# Substitutions in a nanobody designed against a DUF2442 protein

The target was a DUF2442 domain-containing protein from Actinomycetota.

Target sequence: MEMQHVYLPDSWVLAVETDATRVCFVLEAVLTPEHPRYYSPPKSGEQYAYARMRWCLRGEVHWNDGPNLDRPATDATGGVDFGNIYAWFEESGVDHIEGEWGAVTVRNALHSVEYLDPPR

Starting nanobody, numbered sequentially along the chain: QVQLQESGGGLVQAGGSLRLSCAASRSDIRNYIMNWYRQPPGMQRELVATIAVVATTIYADSVKGRFTISRDRARNTVYLQMNSLKPEDTGVYYCNARGAYPPYPGENNYWGQGTQVTVSS

Structure prediction before any mutation:
Amino acid sequence: MEMQHVYLPDSWVLAVETDATRVCFVLEAVLTPEHPRYYSPPKSGEQYAYARMRWCLRGEVHWNDGPNLDRPATDATGGVDFGNIYAWFEESGVDHIEGEWGAVTVRNALHSVEYLDPPR
Amino acid sequence: QVQLQESGGGLVQAGGSLRLSCAASRSDIRNYIMNWYRQPPGMQRELVATIAVVATTIYADSVKGRFTISRDRARNTVYLQMNSLKPEDTGVYYCNARGAYPPYPGENNYWGQGTQVTVSS
Repeated sequence: MEMQHVYLPDSWVLAVETDATRVCFVLEAVLTPEHPRYYSPPKSGEQYAYARMRWCLRGEVHWNDGPNLDRPATDATGGVDFGNIYAWFEESGVDHIEGEWGAVTVRNALHSVEYLDPPR
Repeated sequence: QVQLQESGGGLVQAGGSLRLSCAASRSDIRNYIMNWYRQPPGMQRELVATIAVVATTIYADSVKGRFTISRDRARNTVYLQMNSLKPEDTGVYYCNARGAYPPYPGENNYWGQGTQVTVSS
């Protein structure tokens, strides 16, 4: 699955879109070399390979906390985001996902990834 | 590296309560998924409860409604409150800390030494 080749600790959540049957994370995703969209970064050791993507989980959605989307963070460059994903794990057919925006579960999730920029 | 130390086990009559503690050191447990497992006599170790990084809790069906996992971040400690104990809850209870993401399966997987819980009829 393509998401297992995303380095979530340093990926930024740009938006969370949600209803009763889906949750989608719009990400500035940090890619590992195994990712199909990986490219060699232009600077050695100081810059990641990136992809902007919409990662959706479609199934039975339950929020354990949040969604806390009222107060996005502003970084030093003036960019706005909702922080990172702090945890993603699967247990007994349920995906569990947590971050500054809350904690959500999706039972029997179907995953999809839509890339928001052309490949590099 | 996380070091984990369980305490609070002992002998209790059926219907009684115990509170297990798992004190962590060398690392803040804030960024770990924390678990309690138990190993009944002569059986394989089984998951009892999970508390994730933000708010998610998961319980084995056999303990739902009776056991509660919680975390005190100031004390770097995870608890398992065990109420309405039954003889089948007898076993060694282990605290476990594991990594929070699929790209890191098993490599941040730390265990305590265990604490014995014995529930008499």

All structures and binding outcomes here came from computation, and none was measured.

## Thr56Arg, Ala100Tyr and Pro102Met

With Thr56Arg in CDR2 and Ala100Tyr and Pro102Met in CDR3, predicted binding fell far below that of the starting nanobody, and the mutant had no reliable pose.

Thr56 had hydrogen-bonded to the target's Asn64 and Glu98 and rested against His96. Ala100 had touched target Ala87 and formed a backbone hydrogen bond with Trp88, which Pro102 also contacted. The larger side chains may have crowded these sites, but no single one could be blamed.

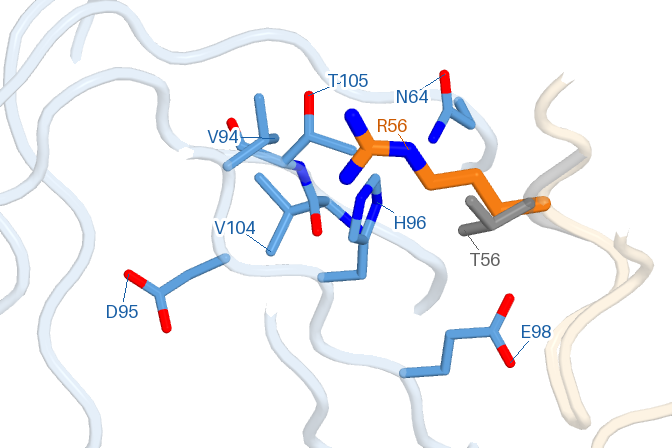
Thr56Arg overlaid on the parent pose near target Asn64, His96 and Glu98, with the old side chain gray, the new one orange and target residues blue. Dashes in these pictures mark polar contacts in a single prediction; only those that persist from model to model count as bonds in the text.

## Tyr101Phe

Tyr101Phe in CDR3 produced tighter predicted binding, and this mutant became the parent sequence.

Tyr101 had lain against the target's Leu8, Pro9, Ile85, Tyr86 and Ala87, hydrogen-bonding to the backbone of Ile85 and Tyr86. Phenylalanine gave up those bonds but kept the packing and added Trp88. Nearby, binder Tyr104 traded target Tyr7 for Val6 and Leu8, while Pro102 and Pro103 lost their contacts with target Trp88 and Gln4. Removing the hydroxyl plausibly let the ring settle better into this largely hydrophobic patch.

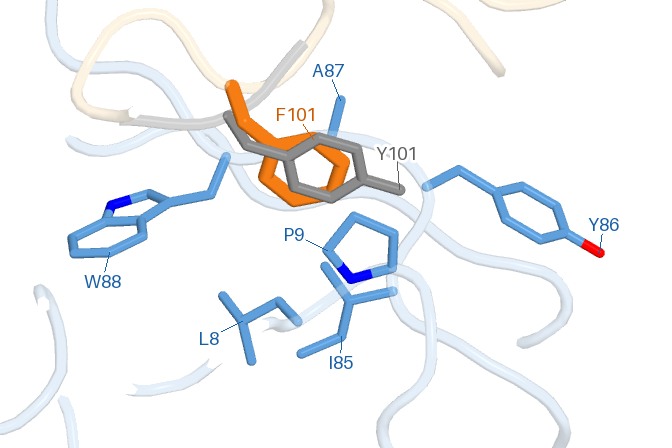
Tyr101Phe among target Leu8, Pro9 and Ile85 through Trp88.

## Val54Leu

Val54Leu in CDR2 yielded a binder predicted to grip the target far less firmly than the parent sequence, with no dependable pose.

Val54 had packed against the target's Glu98 and Gly99 and hydrogen-bonded through the backbone to Glu98. Leucine is also hydrophobic, but it is longer and branches farther out, so the likely problem was shape.

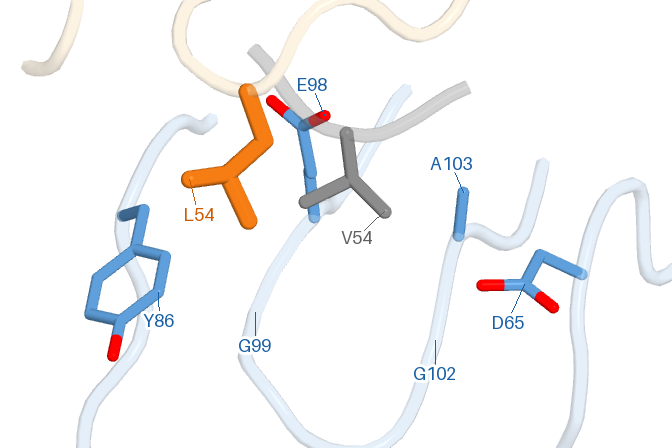
Val54Leu near target Tyr86, Glu98, Gly99 and Ala103.

## Ala52Thr and Val54Leu

In silico, Ala52Thr with Val54Leu looked like a major downgrade, and the pose was again uncertain.

Ala52, in CDR2, had set its methyl group against the target's Phe89. Threonine added bulk and polarity there, but Val54Leu had already been enough to unsettle the complex, so threonine's own effect stayed unknown.

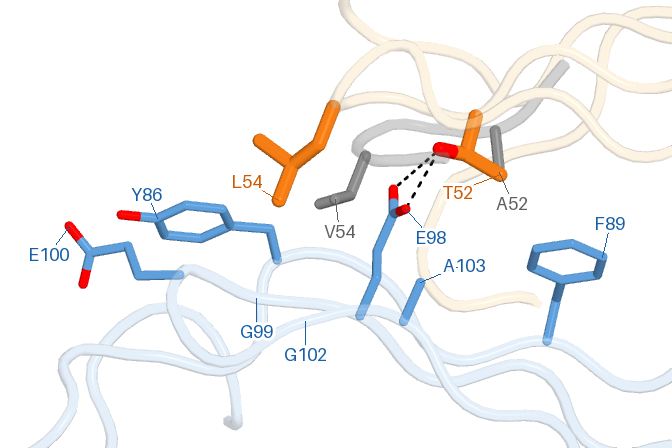
Ala52Thr and Val54Leu near target Phe89, Glu98 and Gly99.

## Ala100Gly and Pro102Lys

Ala100Gly and Pro102Lys raised predicted binding, and both were carried into the new parent sequence.

Gly100 lost alanine's contact with target Ala87 but kept the backbone bond to Trp88. Lys102 touched target Phe89, as proline had in the parent, and added its own backbone bond to Trp88. Binder Tyr104 let go of target Leu8. Lysine has the backbone NH that proline lacks, and glycine is flexible, so together they may have helped CDR3 pair with the target strand. Their contributions were not separated.

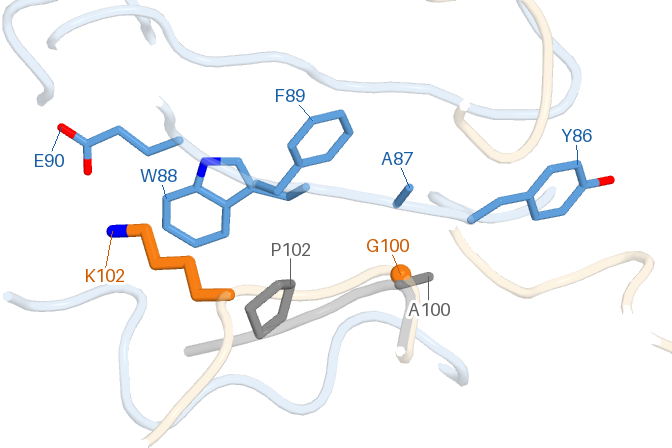
Ala100Gly and Pro102Lys beside target Ala87, Trp88 and Phe89.

## Ile33Val, Val53Pro and Gly100Ala

Combining Ile33Val, Val53Pro and Gly100Ala produced weaker predicted binding than the parent sequence.

In CDR1, Val33 kept isoleucine's contact with target Phe89. In CDR2, Pro53 still touched target Ala87 but lost Tyr86 and the backbone bond to Glu98, and neighboring Val54 lost target Ala103. Ala100 regained target Ala87. Binder Arg98 and Lys102 formed salt bridges with target Glu91 and Asp95, respectively, yet the mutant as a whole fared worse.

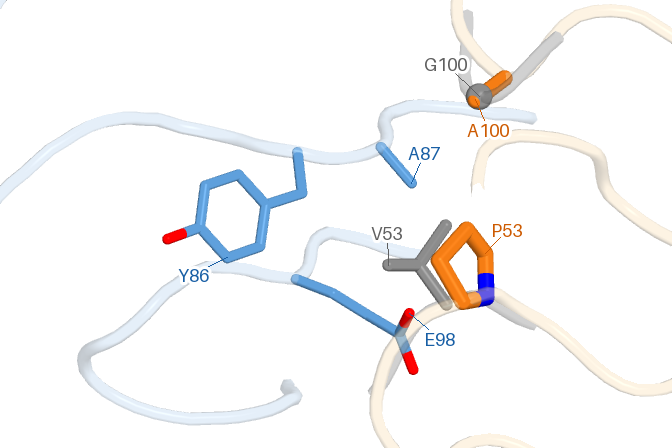
Val53Pro and Gly100Ala near target Tyr86, Ala87 and Glu98.

## Asn31Phe, Ile33Val and Val53Pro

Asn31Phe, Ile33Val and Val53Pro yielded a binder expected to grip the target more firmly, and all three entered the parent sequence.

Asn31 in CDR1 had made no consistent contact, whereas Phe31 packed against target Tyr86. Val33 and Pro53 behaved as in the previous mutant, and Val54 gained target Asp65. The new ring may have covered the Tyr86 surface that Pro53 had vacated. However, this mutant also differed from the previous one by keeping Gly100, so Phe31 could not take sole credit.

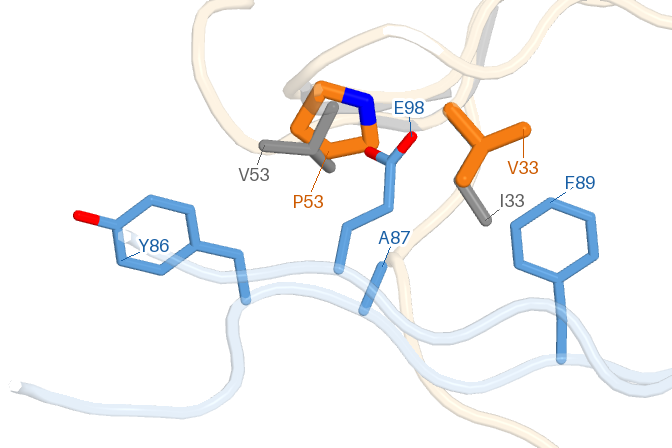
Ile33Val and Val53Pro near target Tyr86, Ala87, Phe89 and Glu98.

## Gly100Phe

Modelled on its own, Gly100Phe looked like a steep downgrade from the parent sequence.

The ring reached the target's Leu8 and Ile85 through Trp88, and binder Ile58 picked up target Glu91. But position 100 lost its backbone bond to Trp88, and binder Phe101 lost target Ile85 and Ala87. The two phenylalanines apparently competed for the same patch, at the expense of the backbone pairing.

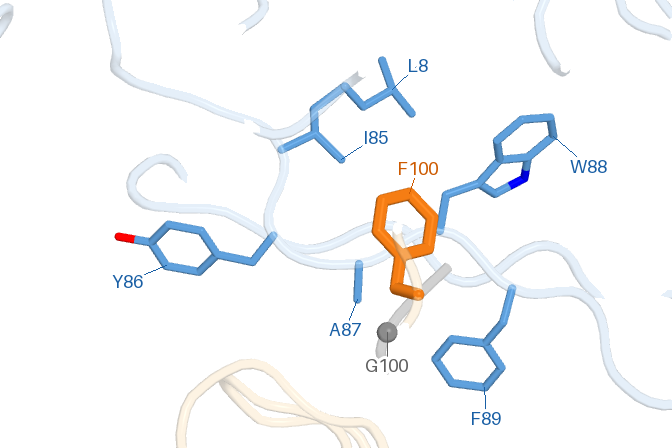
Gly100Phe near target Leu8 and Ile85 through Trp88.

## Ile58Val and Gly100Pro

With Ile58Val and Gly100Pro, computed binding dropped sharply relative to the parent sequence.

The shorter Val58 in CDR2 kept target His96 but lost Phe89, which binder Thr50 now touched. Pro100 contacted target Ala87 but made no backbone bond to Trp88, and binder Phe101 lost Trp88 too. Proline's rigid ring and missing NH plausibly disrupted the pairing, though Val58 may have shared the blame.

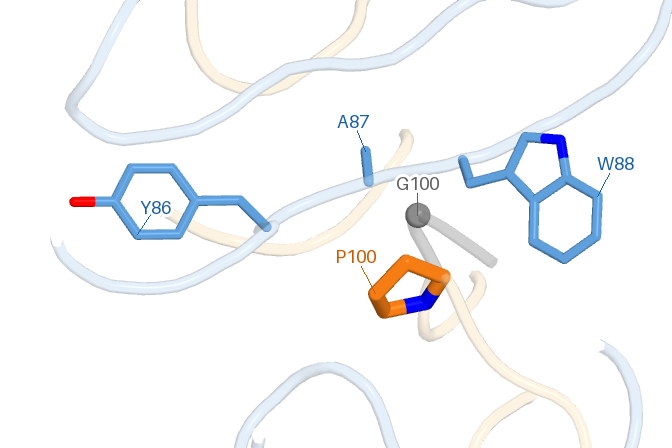
Gly100Pro beside target Tyr86, Ala87 and Trp88.

## Val54Asn and Lys102Leu

Val54Asn with Lys102Leu produced much weaker predicted binding and no trustworthy pose.

In the parent sequence, Val54 nestled among the target's Asp65, Tyr86, Glu98, Gly99 and Ala103, where a polar amide may have been costly to bury. Lys102 had bonded to target Trp88 through its backbone, as leucine could in principle. That made Asn54 the likelier culprit, though it was not tested alone.

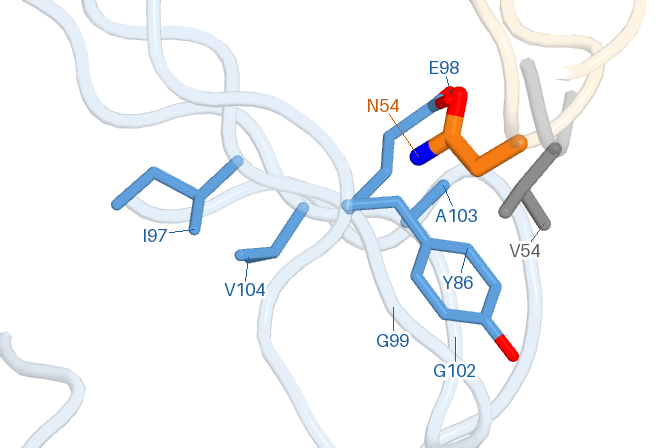
Val54Asn overlaid on the parent pose near target Tyr86, Glu98, Gly99 and Ala103.

## Val54Arg and Ile58Arg

Val54Arg and Ile58Arg yielded a binder predicted to hold the target far more loosely, again without a credible pose.

Long, charged side chains replaced both the snugly packed Val54 and Ile58, which had lain on the target's Phe89 and His96. Although acidic target residues were nearby, any attraction probably could not offset the disrupted packing.

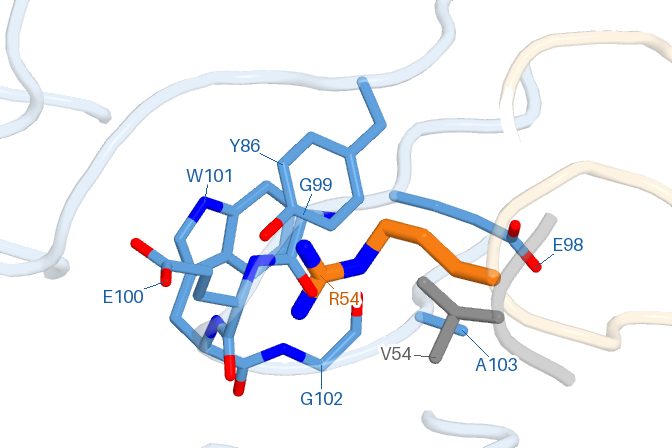
Val54Arg overlaid on the parent pose near target Tyr86, Glu98 and Glu100.

## Ala55Ser

Ala55Ser in CDR2 came out of the modelling as a downgrade from the parent sequence.

Serine preserved the backbone bond to target Glu98 but lost alanine's packing against Asn64. Its hydroxyl gained no hydrogen bond to the target, suggesting that a plain methyl group suited this spot better.

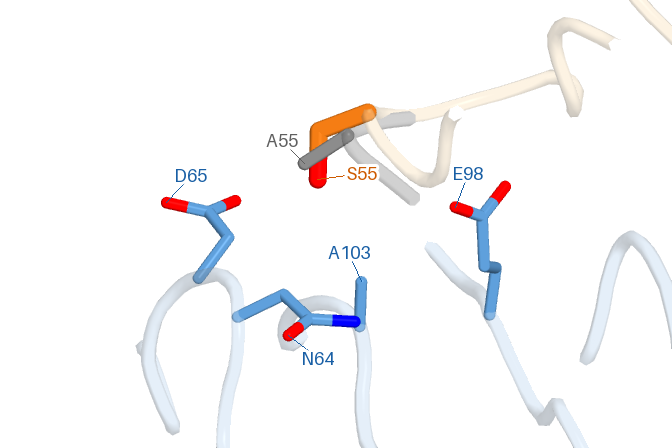
Ala55Ser near target Asn64, Asp65 and Glu98.

## Val54Leu, Phe101Tyr and Lys102Pro

With Val54Leu, Phe101Tyr and Lys102Pro, predicted binding was far below that of the parent sequence, and no convincing pose emerged.

The CDR3 substitutions restored the starting residues, returning a hydroxyl to the hydrophobic patch and replacing the lysine whose backbone had bonded to target Trp88. Those residues had supported a pose before, so Leu54 was the main suspect.

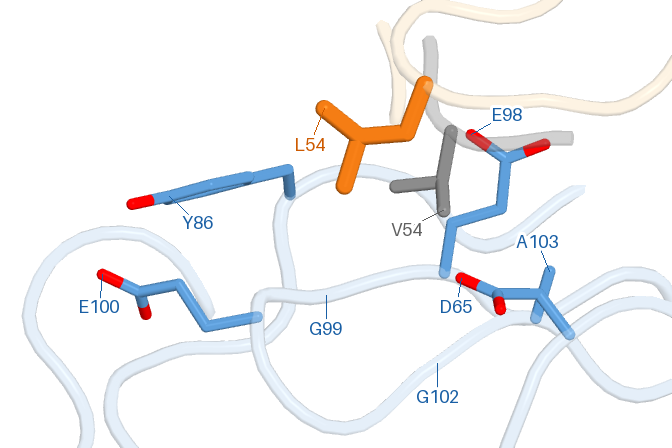
Val54Leu near target Asp65, Tyr86, Glu98 and Gly99.

## Phe101Ile and Lys102Arg

Phe101Ile with Lys102Arg produced weaker computed binding than the parent sequence.

Ile101 kept the target's Leu8, Pro9 and Ala87 but no longer reached Ile85, Tyr86 or Trp88. Arg102 retained the backbone bond to target Trp88, packed against it and formed a salt bridge with Asp95. Elsewhere, binder Val54 lost target Asp65, and Ile58 lost Phe89. The lost packing seemed to outweigh the new charge pair.

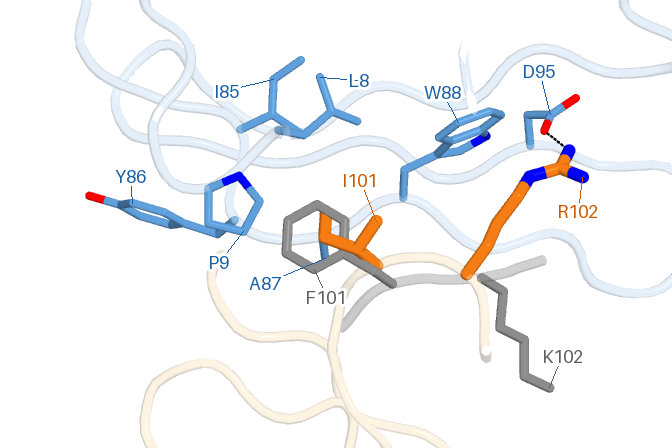
Phe101Ile and Lys102Arg near target Leu8, Pro9, Trp88 and Asp95.

## Phe31Leu and Ala52Ser

Phe31Leu and Ala52Ser yielded a binder expected to grip the target much less firmly, and its pose could not be pinned down.

Phe31 had rested on target Tyr86, and Ala52 on target Phe89. Losing a flat ring at one site or adding a hydroxyl at the other could have spoiled the packing, but the two effects could not be told apart.

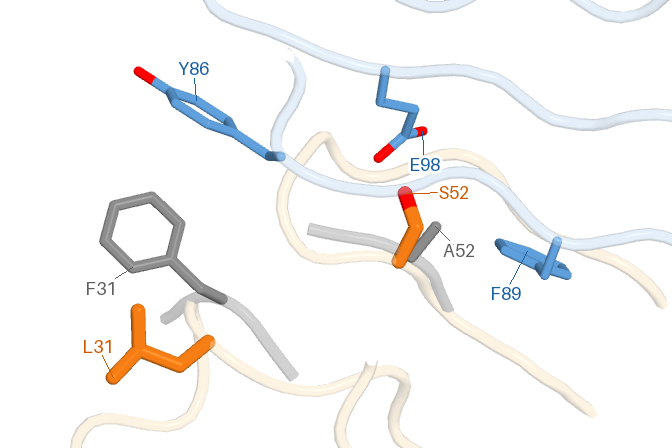
Phe31Leu and Ala52Ser overlaid on the parent pose near target Tyr86 and Phe89.

## What this target wanted from a binder

The best design carried Asn31Phe, Ile33Val, Val53Pro, Ala100Gly, Tyr101Phe and Pro102Lys. It was predicted to bind far better than the starting nanobody, with moderate confidence in the modelled interface.

Final sequence: QVQLQESGGGLVQAGGSLRLSCAASRSDIRFYVMNWYRQPPGMQRELVATIAPVATTIYADSVKGRFTISRDRARNTVYLQMNSLKPEDTGVYYCNARGGFKPYPGENNYWGQGTQVTVSS

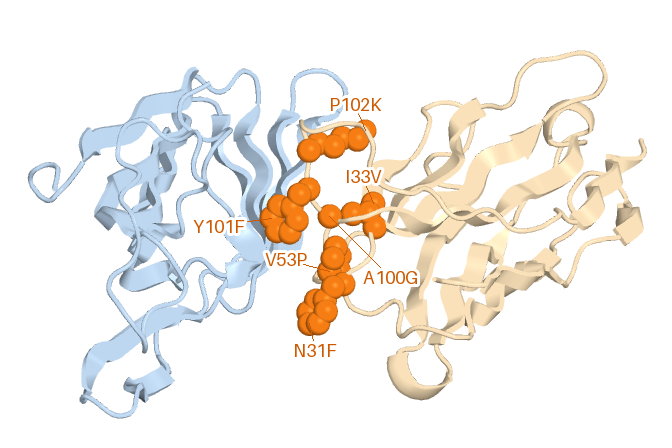
The final complex, with the target pale blue, the binder pale orange and side chains that differ from the start as orange spheres.

In CDR3, the predictions favored backbone pairing with the target's Trp88 strand, supplied by a tiny residue at 100 and lysine in place of proline at 102. Between them, phenylalanine at 101 covered the hydrophobic patch formed by target Leu8, Pro9 and Ile85 through Trp88.

In CDR2, they favored compact side chains along target Glu98: valine at 54, alanine at 55 and threonine at 56, which also hydrogen-bonded to target Asn64. Nonpolar Val33, Ala52 and Ile58 covered target Phe89, while Phe31 and Pro53 met Tyr86 and Ala87, although none of these five was tested alone.

The predictions argued most strongly against leucine at 54 and phenylalanine at 100, and every mutant that replaced Val54 or put tyrosine or proline at 100 fared far worse. They also disfavored hydroxyls at 55 and 101, and the mutants that gained salt bridges while losing packing did not come out ahead.